Scientist: The target, a DinB-like domain-containing protein from Armatimonadota, has this sequence: MMSRFYDVEPLHGYPTEYGLLVAALQDGTRKWREEIGEVNDDAVIWQPVKNGHSIGGIILHMIDVEAFWIETAALGRDRDPEEVKELLSEEIDQYAFNWVVPPHKPLAYYLDLQDKVRARTLESIKSFPEPTTQVSFDQGNFIVTLRWILSHVVNHEAYHGGQAVMLKSMWEREHSKGE

The starting design, a 94-residue minibinder, has this one: RRRRFRGRFGDDDFGPFARRMLRRFERVLRRLARRLRNNDNGDDGPDDIYLLFRIRQVARYLLSEAEENVSEDDLEELEELFDKLEDRLERVLN

Co-folded model of the target and the binder:
Amino acid sequence: MMSRFYDVEPLHGYPTEYGLLVAALQDGTRKWREEIGEVNDDAVIWQPVKNGHSIGGIILHMIDVEAFWIETAALGRDRDPEEVKELLSEEIDQYAFNWVVPPHKPLAYYLDLQDKVRARTLESIKSFPEPTTQVSFDQGNFIVTLRWILSHVVNHEAYHGGQAVMLKSMWEREHSKGE
Amino acid sequence: RRRRFRGRFGDDDFGPFARRMLRRFERVLRRLARRLRNNDNGDDGPDDIYLLFRIRQVARYLLSEAEENVSEDDLEELEELFDKLEDRLERVLN
């Protein structure tokens, strides 16, 4: 009997801690994308709960959170106003649970936008100082490390990736009933 | 001639929409500021920080669009709402 081997190899070109976290991020993205598979244009904007999540809205939210933590929080960069406009549609007030309907576009539109921001993420992390470097907010009352920031992005996408998979499963269940 | 705003925020006149959004943002910001002061956010702290920055960025976008799309009187009101919002954000974020 041959053993099955599983590993996560740190991405080359980064310090080991960052390379490992980036590899985990990329693997998480691959996993939920494979699980949702093909999603037609109507399924991508579908909100089974009024004002709730949709697959498209979740993807826009994943992109926005990634860009914020990597580019703004870690590197102090201002956001591109056109990008903010494009990502604005998914969640304006998450505490009011009021998710807007995202653009009625193919899944590829959302995945391409994620790929574009992810490419910037991979390049941006090359500029990160040591992983334990601190970023502070509220005059020092709230402190995070850069490795925590990247870990948070990994966890956040995994969390929302699971929601996207659930929405796809719910769509397929409702669709087979409507045949 | 004033350009009509169209898009994901609806087909309504942009002025009333922007005012409604800035006032909603102020309410959310007051709640987030209370959570951060009272240390009530626990593991939700990162989400609160993200939301604070998102509010700032969206508010700046709304004000920028308003400069092209609303009357001078409406713009003055929106600028007052934005200044109030920005003062609170600075106290929380800096």
């Amino acid at each position: 009997m041959m053993s099955r081997f599983y590993d996560v190899e740190p991405l080359h070109g980064y310090p080991t801690e960052y390379g490992l976290l980036v590899a985990a991020l990329q693997d998480g993205t691959r996993k939920w994308r494979e699980e949702i598979g093909e999603v037609n244009d109507d399924a991508v904007i579908w909100q089974p709960v009024k004002n709730g999540h949709s697959i498209g809205g979740i993807i826009l939210h994943m992109i926005d959170v990634e860009a914020f933590w990597i580019e703004t929080a870690a590197l102090g960069r201002d956001r591109d106003p056109e990008e903010v406009k494009e990502l604005l549609s998914e969640e304006i007030d998450q505490y009011a649970f009021n998710w807007v309907v995202p653009p009625h576009k193919p899944l590829a539109y959302y995945l391409d936008l994620q790929d574009k921001v992810r490419a910037r993420t991979l390049e941006s992390i090359k500029s990160f100082p040591e992983p334990t470097t601190q970023v502070s907010f509220d005059q020092g009352n709230f402190i995070v490390t850069l490795r925590w920031i990247l870990s948070h992005v990994v966890n956040h996408e995994a969390y929302h990736g699971g929601q996207a998979v659930m929405l796809k499963s719910m769509w397929e269940r409702e669709h087979s009933k409507g045949e | 001639r004033r350009r009509r705003f169209r898009g994901r925020f609806g087909d309504d006149d942009f002025g009333p929409f922007a005012r409604r959004m800035l006032r909603r943002f102020e309410r959310v910001l007051r709640r987030l500021a209370r959570r951060l002061r009272n240390n009530d956010n626990g593991d939700d702290g990162p989400d609160d920080i993200y939301l604070l920055f998102r509010i700032r960025q969206v508010a700046r976008y709304l004000l920028s669009e308003a400069e092209e799309n609303v009357s001078e009187d409406d713009l003055e009101e929106l600028e007052e709402l934005f200044d109030k919002l920005e003062d609170r954000l600075e106290r929380v974020l800096n």

Where do they meet?

Colleague: Mostly along binder helix 2. It covers a largely hydrophobic target patch including Phe68, Trp69, Phe137 and Phe142, passes Asp64, and reaches Val84 and Lys85. Binder helix 1 and the C-terminal end meet target loops. Structures and outcomes alike are computed, and none is confirmed by experiment. Each step is compared with the reference, the best design so far.

Scientist: What does Tyr50Ile + Val92Met do?

Colleague: It ranks lower, with no reliable placement of the binder. Tyr50, in helix 2, originally lies against target His61, Asp64, Val65 and Phe68 and hydrogen-bonds to Asp64. Isoleucine has neither its ring nor its hydroxyl. Val92, in helix 3, bonds to target Asp138 through its backbone, which methionine could also do. Tyr50 is therefore the likelier cause.

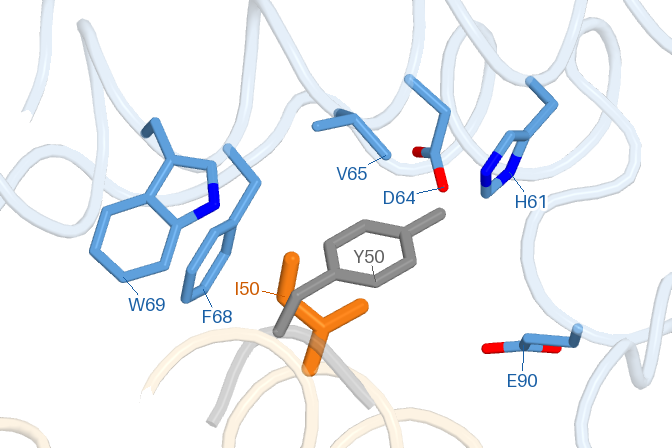
Tyr50Ile near target His61, Asp64, Val65 and Phe68, with the old side chain gray, the new one orange and target residues blue. Each close-up shows one of several predicted models, with close polar atoms joined by dashes; the description keeps to bonds found in a majority of the models.

Scientist: And Arg54Leu?

Colleague: That ranks far lower. In the reference, this helix 2 arginine forms a salt bridge with target Asp64 and a hydrogen bond to the target's Leu87 backbone. Leucine can make neither, which probably explains why the binding mode becomes uncertain.

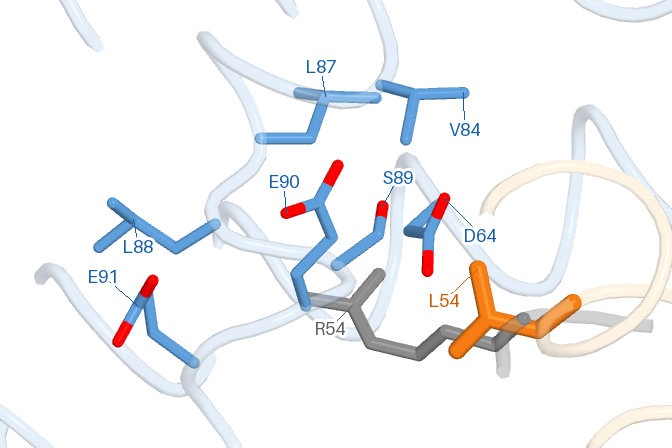
Arg54Leu with target Asp64, Leu87 and Glu90.

Scientist: How about Arg8Met + Asp48Asn?

Colleague: The ranking is essentially unchanged, so the reference stays. The binder shifts, and Met8, in its N-terminal loop, reaches target Leu88, where arginine had no lasting contact. In helix 2, Asn48 loses the aspartate's hydrogen bond to target Tyr95. The effects may cancel, or both may be small.

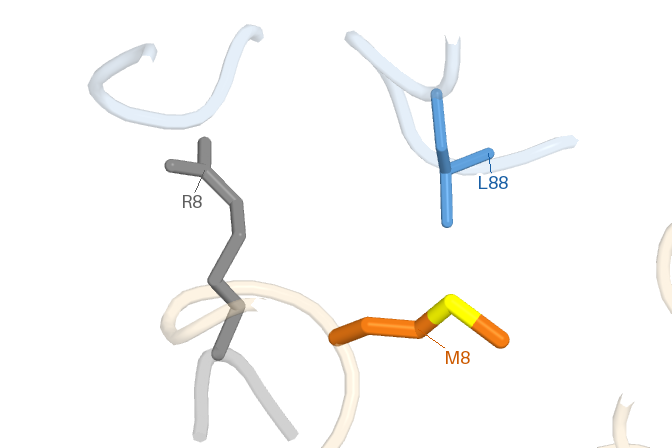
Arg8Met beside target Leu88, with the old binder overlaid on the new pose.

Scientist: What happens with Arg35Gln + Tyr61Glu?

Colleague: The design ranks far lower and has no dependable pose. Arg35, in helix 1, only grazes target Tyr95 in the reference, while Tyr61, in helix 2, rests against target Lys85. Glutamate might pair with lysine, but it gives up a broad packing surface, which could be the greater cost.

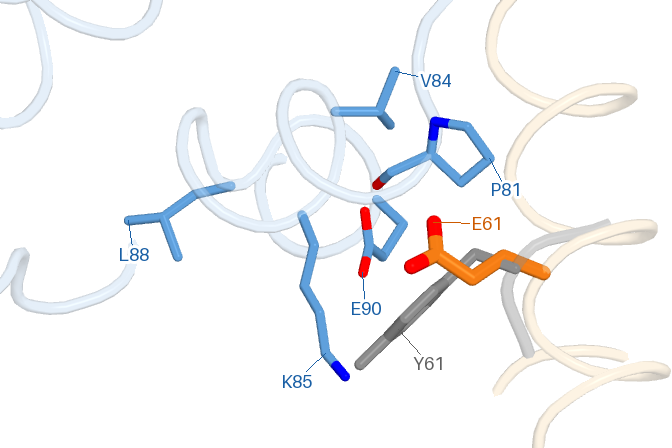
Tyr61Glu near target Pro81, Val84 and Lys85.

Scientist: And Phe9Val + Met21Gly + Ile49His?

Colleague: Far lower, with the complex left uncertain. Ile49, in helix 2, normally nestles among target Phe68, Trp69, Phe137 and Phe142, where polar histidine seems a poor fit. Neither Phe9, in the loop, nor Met21 holds the target, but glycine at 21 could destabilize helix 1.

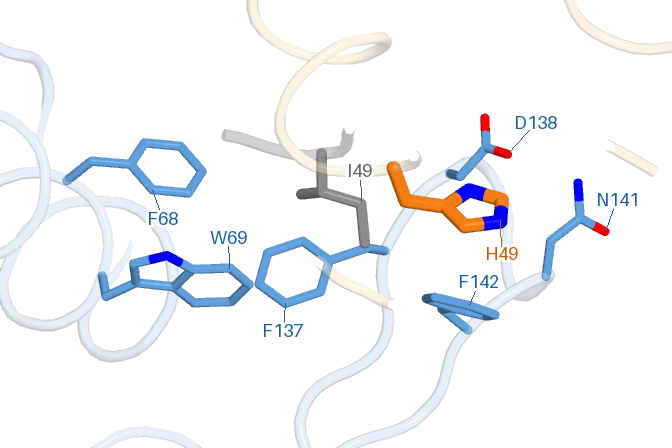
Ile49His among target Phe68, Trp69, Phe137 and Phe142.

Scientist: Where does Val28His + Ile49Tyr + Val58Arg land?

Colleague: It ranks lower, and no trustworthy pose emerges. Tyrosine may crowd the aromatic patch that Ile49 occupies. Val28 in helix 1 and Val58 in helix 2 also give way to larger, polar residues, where they had brushed target Asp93 and Tyr95, and Leu88, respectively. Any of these could contribute.

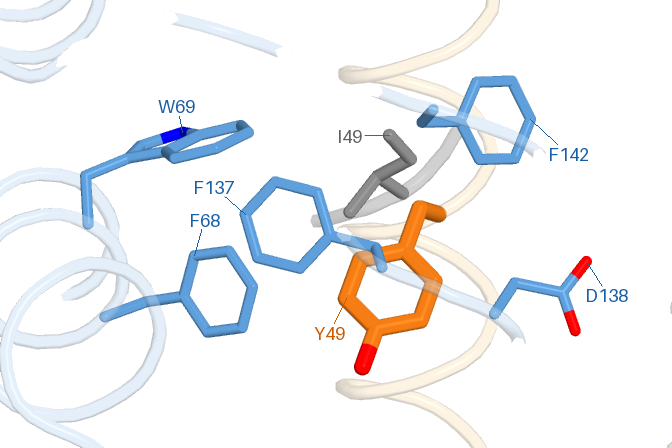
Ile49Tyr with target Phe68, Trp69, Phe137 and Phe142.

Scientist: What about Gln57Ala + Arg91Asp?

Colleague: This pair ranks higher and becomes the reference. Ala57, in helix 2, keeps the glutamine's contacts with target Arg79 and Val84, so a small, helix-favoring residue seems sufficient. Position 91, in helix 3, moves its light contact from target Asp138 to Gln139, and binder Arg54 now lies against target Ile92. Neither mutation can be credited alone.

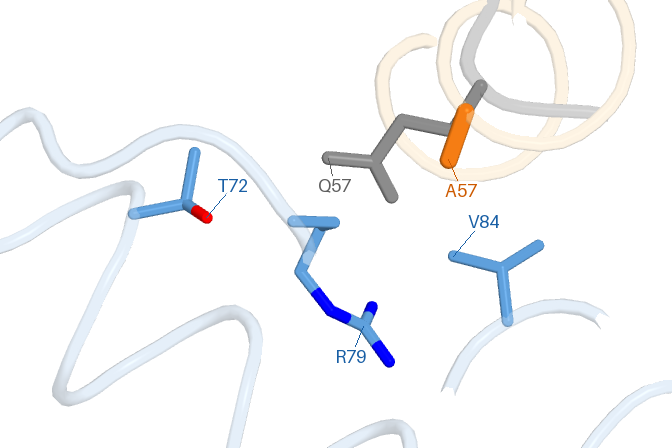
Gln57Ala beside target Thr72, Arg79 and Val84.

Scientist: On that background, what does Ile49Tyr + Arg54Leu + Val58Tyr give?

Colleague: A design that ranks far lower and cannot be placed reliably. It replaces Ile49 against target Phe137 and Phe142, replaces Arg54 against target Ile92, and adds bulk near target Val84 and Leu88. Arg54Leu was very costly alone and could account for much of this.

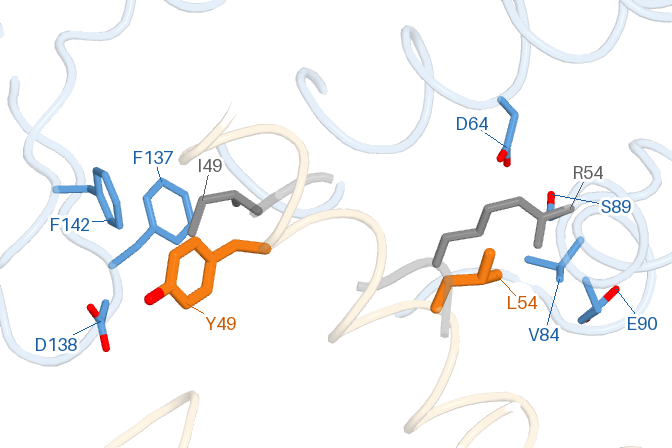
Arg54Leu and Ile49Tyr with target Asp64, Glu90, Phe137 and Phe142.

Scientist: And Arg24Phe + Leu51Val + Phe53Ala?

Colleague: Together they rank lower. Phe24, in helix 1, loses the arginine's salt bridge to target Glu91. In helix 2, Val51 settles against target Ile92, which leucine only skimmed. Ala53 keeps target Phe68 but loses Thr72 and Phe137. The lost charge pair and ring probably outweigh the valine's contact.

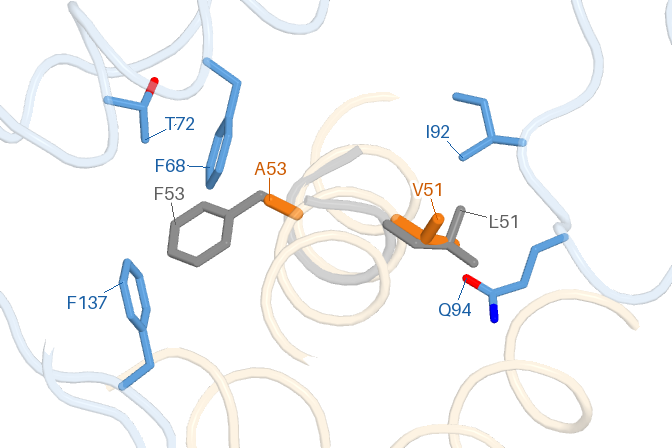
Leu51Val and Phe53Ala with target Phe68, Thr72, Ile92 and Phe137.

Scientist: How does Tyr50Phe fare?

Colleague: It ranks lower, with only a hydroxyl removed. The ring still meets target Asp64, Val65 and Phe68, but the hydrogen bond to Asp64 and the His61 contact disappear. Binder Arg54 gains a salt bridge to target Glu90, while binder Ala57 leaves target Arg79. The hydroxyl appears to help seat the helix.

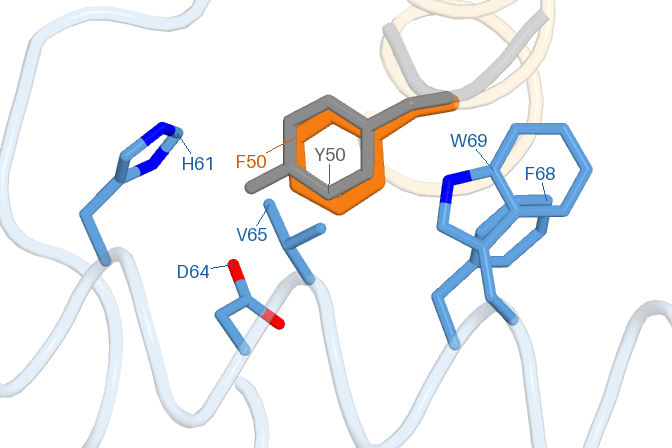
Tyr50Phe with target His61, Asp64, Val65 and Phe68.

Scientist: What comes of Arg35Val + Leu93Ile?

Colleague: It ranks lower. Val35 loses a faint contact with target Tyr95, and position 93, in helix 3, has no persistent partner either way, so the local contacts explain little. The binder shifts, however. Its Arg31 meets target Asp93 and its Asp91 bonds to target Gln139, but its Arg54 leaves target Ile92 and its Asp44 approaches target Asp138, a possible repulsion.

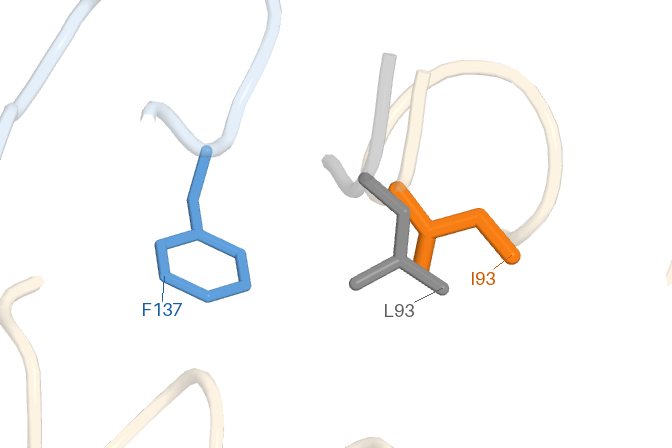
Leu93Ile near target Phe137.

Scientist: And Leu36Thr + Asp48Glu + Tyr50Leu?

Colleague: Those rank far lower, without a credible pose. Leu36, in helix 1, just reaches target Asp138 in this reference, and Asp48 has no firm partner. The evident loss is Tyr50's ring and its bond to target Asp64, though the other mutations may add to it.

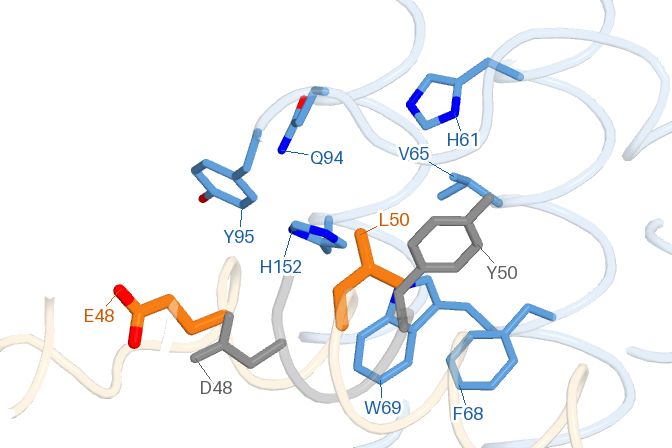
Tyr50Leu and Asp48Glu with target His61, Val65, Phe68 and Tyr95.

Scientist: What about Phe9Met + Leu32Arg + Arg54Leu?

Colleague: Far lower, and the binder's position is unresolved. Phe9 has no regular target contact to lose, and Leu32, in helix 1, only skims target Tyr95. Arg54 lies against target Ile92, and its replacement is the main suspect.

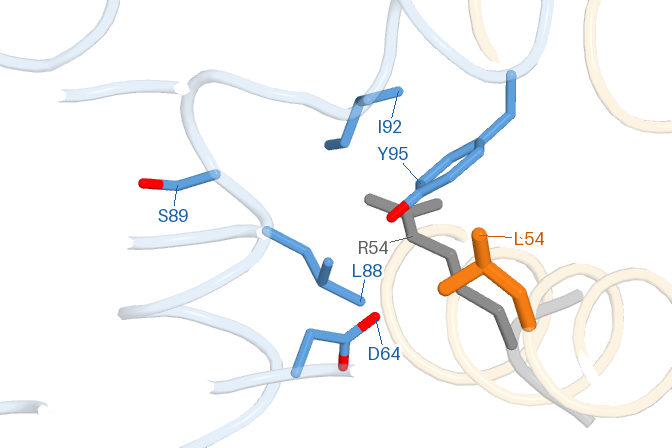
Arg54Leu near target Asp64, Leu88 and Ile92.

Scientist: And Arg6Asn + Arg19Lys + Arg54Leu?

Colleague: This also ranks far lower, with no dependable pose. Arg6, in the loop, brushes target Lys85, and Arg19, in helix 1, does not engage the target. Leucine at 54 might seem suited to target Ile92, but the acidic residues and backbone nearby apparently favor arginine's reach and polar tip.

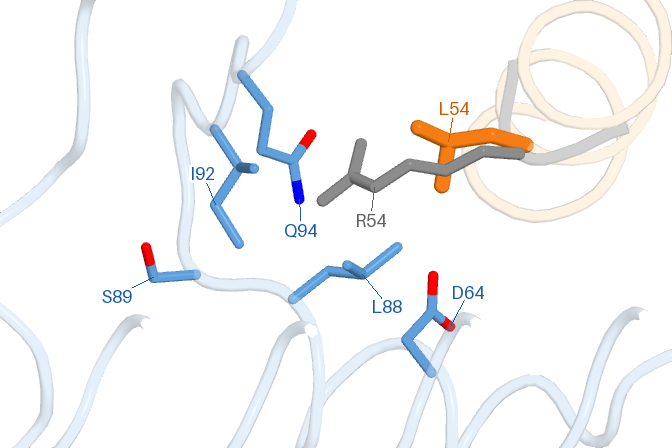
Arg54Leu with target Asp64, Ser89, Ile92 and Gln94.

Scientist: What does Tyr61Met do?

Colleague: It ranks higher and is carried forward. Tyrosine rested on target Lys85, whereas methionine also reaches Pro81 and Val84. Its flexible, nonpolar chain probably follows this surface better than a rigid ring or a glutamate. Binder Glu65 gains a salt bridge to target Lys85, and binder Arg54 a hydrogen bond to the target's Glu91 backbone.

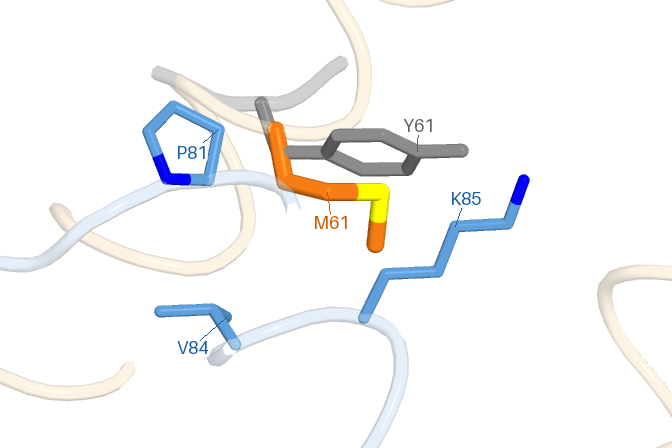
Tyr61Met beside target Pro81, Val84 and Lys85.

Scientist: How about Arg2Ser + Tyr50His + Ser64Tyr?

Colleague: The combination ranks lower. His50 keeps the hydrogen bond to target Asp64 and touches Val65 and Phe68, but loses packing against His61 and Asp64. Tyr64, in helix 2, gains target Pro81, and loop position 2 stays unengaged. The hydrogen bond may be insufficient without tyrosine's larger ring, although that mutation is not isolated.

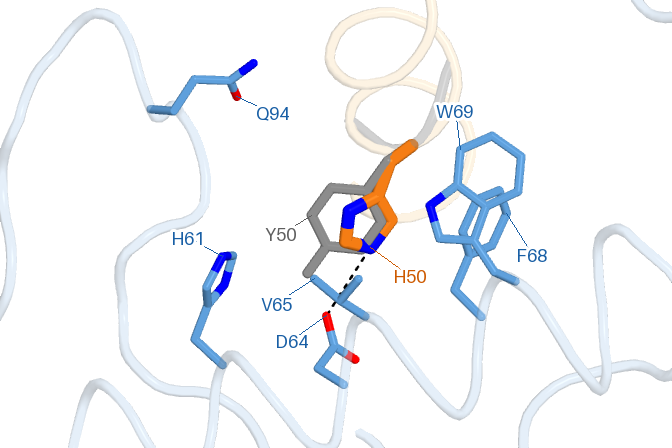
Tyr50His with target His61, Asp64, Val65 and Phe68.

Scientist: And Arg3Glu + Met21Lys + Asp48Ile?

Colleague: That ranks higher and becomes the reference. Ile48 trades a hydrogen bond to target Tyr95 for nonpolar contact with it. Position 21 moves its light contact from target Ile92 to Glu91, a plausible partner for lysine. Glu3, in the loop, drops a faint contact with target Val100 and Val101. Elsewhere, binder Arg54 meets target Leu88, binder Arg60 pairs with target Asp78, and target Gln139 gains a bond to binder Asp91 while the one to binder Asn94 changes. The gain belongs to the set.

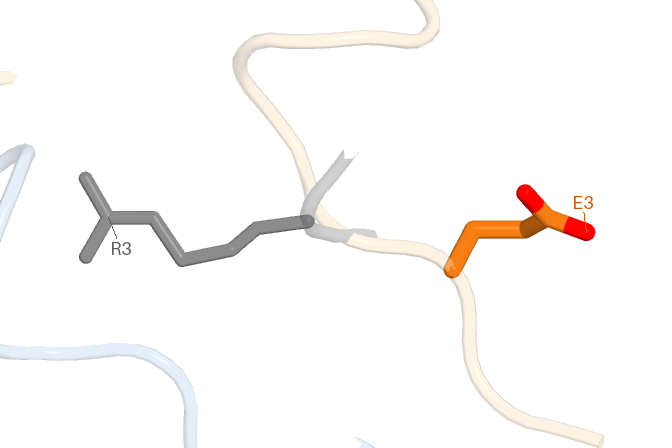
Arg3Glu, with the old binder overlaid on the new pose and no target residue close enough to draw.

Scientist: Which design is best overall?

Colleague: The one carrying Arg3Glu + Met21Lys + Asp48Ile + Gln57Ala + Tyr61Met + Arg91Asp. It ranks far higher than the start, and its interface is confidently predicted. Its sequence is: RRERFRGRFGDDDFGPFARRKLRRFERVLRRLARRLRNNDNGDDGPDIIYLLFRIRAVARMLLSEAEENVSEDDLEELEELFDKLEDRLEDVLN

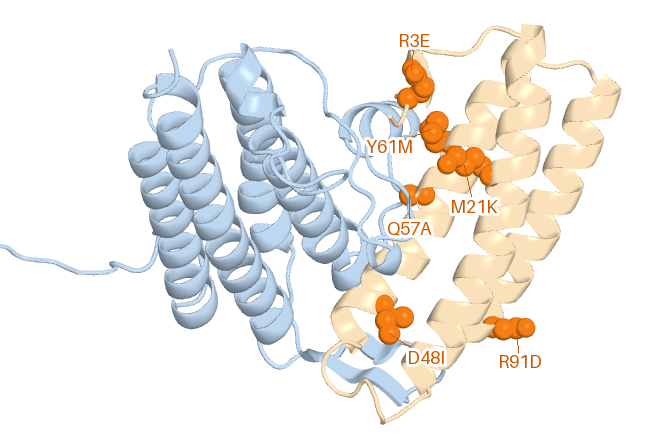
The final complex, with the target pale blue, the binder pale orange and side chains that differ from the start as orange spheres.

Scientist: So what does this target want from a binder?

Colleague: The predictions favor an interface built on helix 2, with Tyr50 and Arg54 best supported by single mutations. Tyr50 supplies a ring for target His61, Val65 and Phe68 and a hydroxyl for Asp64. Arg54 supplies a long, charged chain that, in the final model, lies along target Leu88 and Ile92, pairs with Glu90 and bonds to the loop's backbone. Position 61 favors flexible, nonpolar methionine against target Pro81, Val84 and Lys85.

Binder Pro46, Ile49 and Phe53 cover the aromatic patch. Small Ala57 and hydrophobic Ile48 fit too, though both arrive with other mutations. Around this core, binder Arg24, Arg31, Arg60 and Glu65 pair with target Glu91, Asp93, Asp78 and Lys85, respectively, while the binder's C-terminal backbone bonds to target Asp138 and Gln139.

The predictions argue most clearly against leucine at 54 and against removing Tyr50's hydroxyl. On weaker evidence from combined mutations, they also disfavor other replacements at 50, histidine or tyrosine at 49, alanine at 53 and glutamate at 61.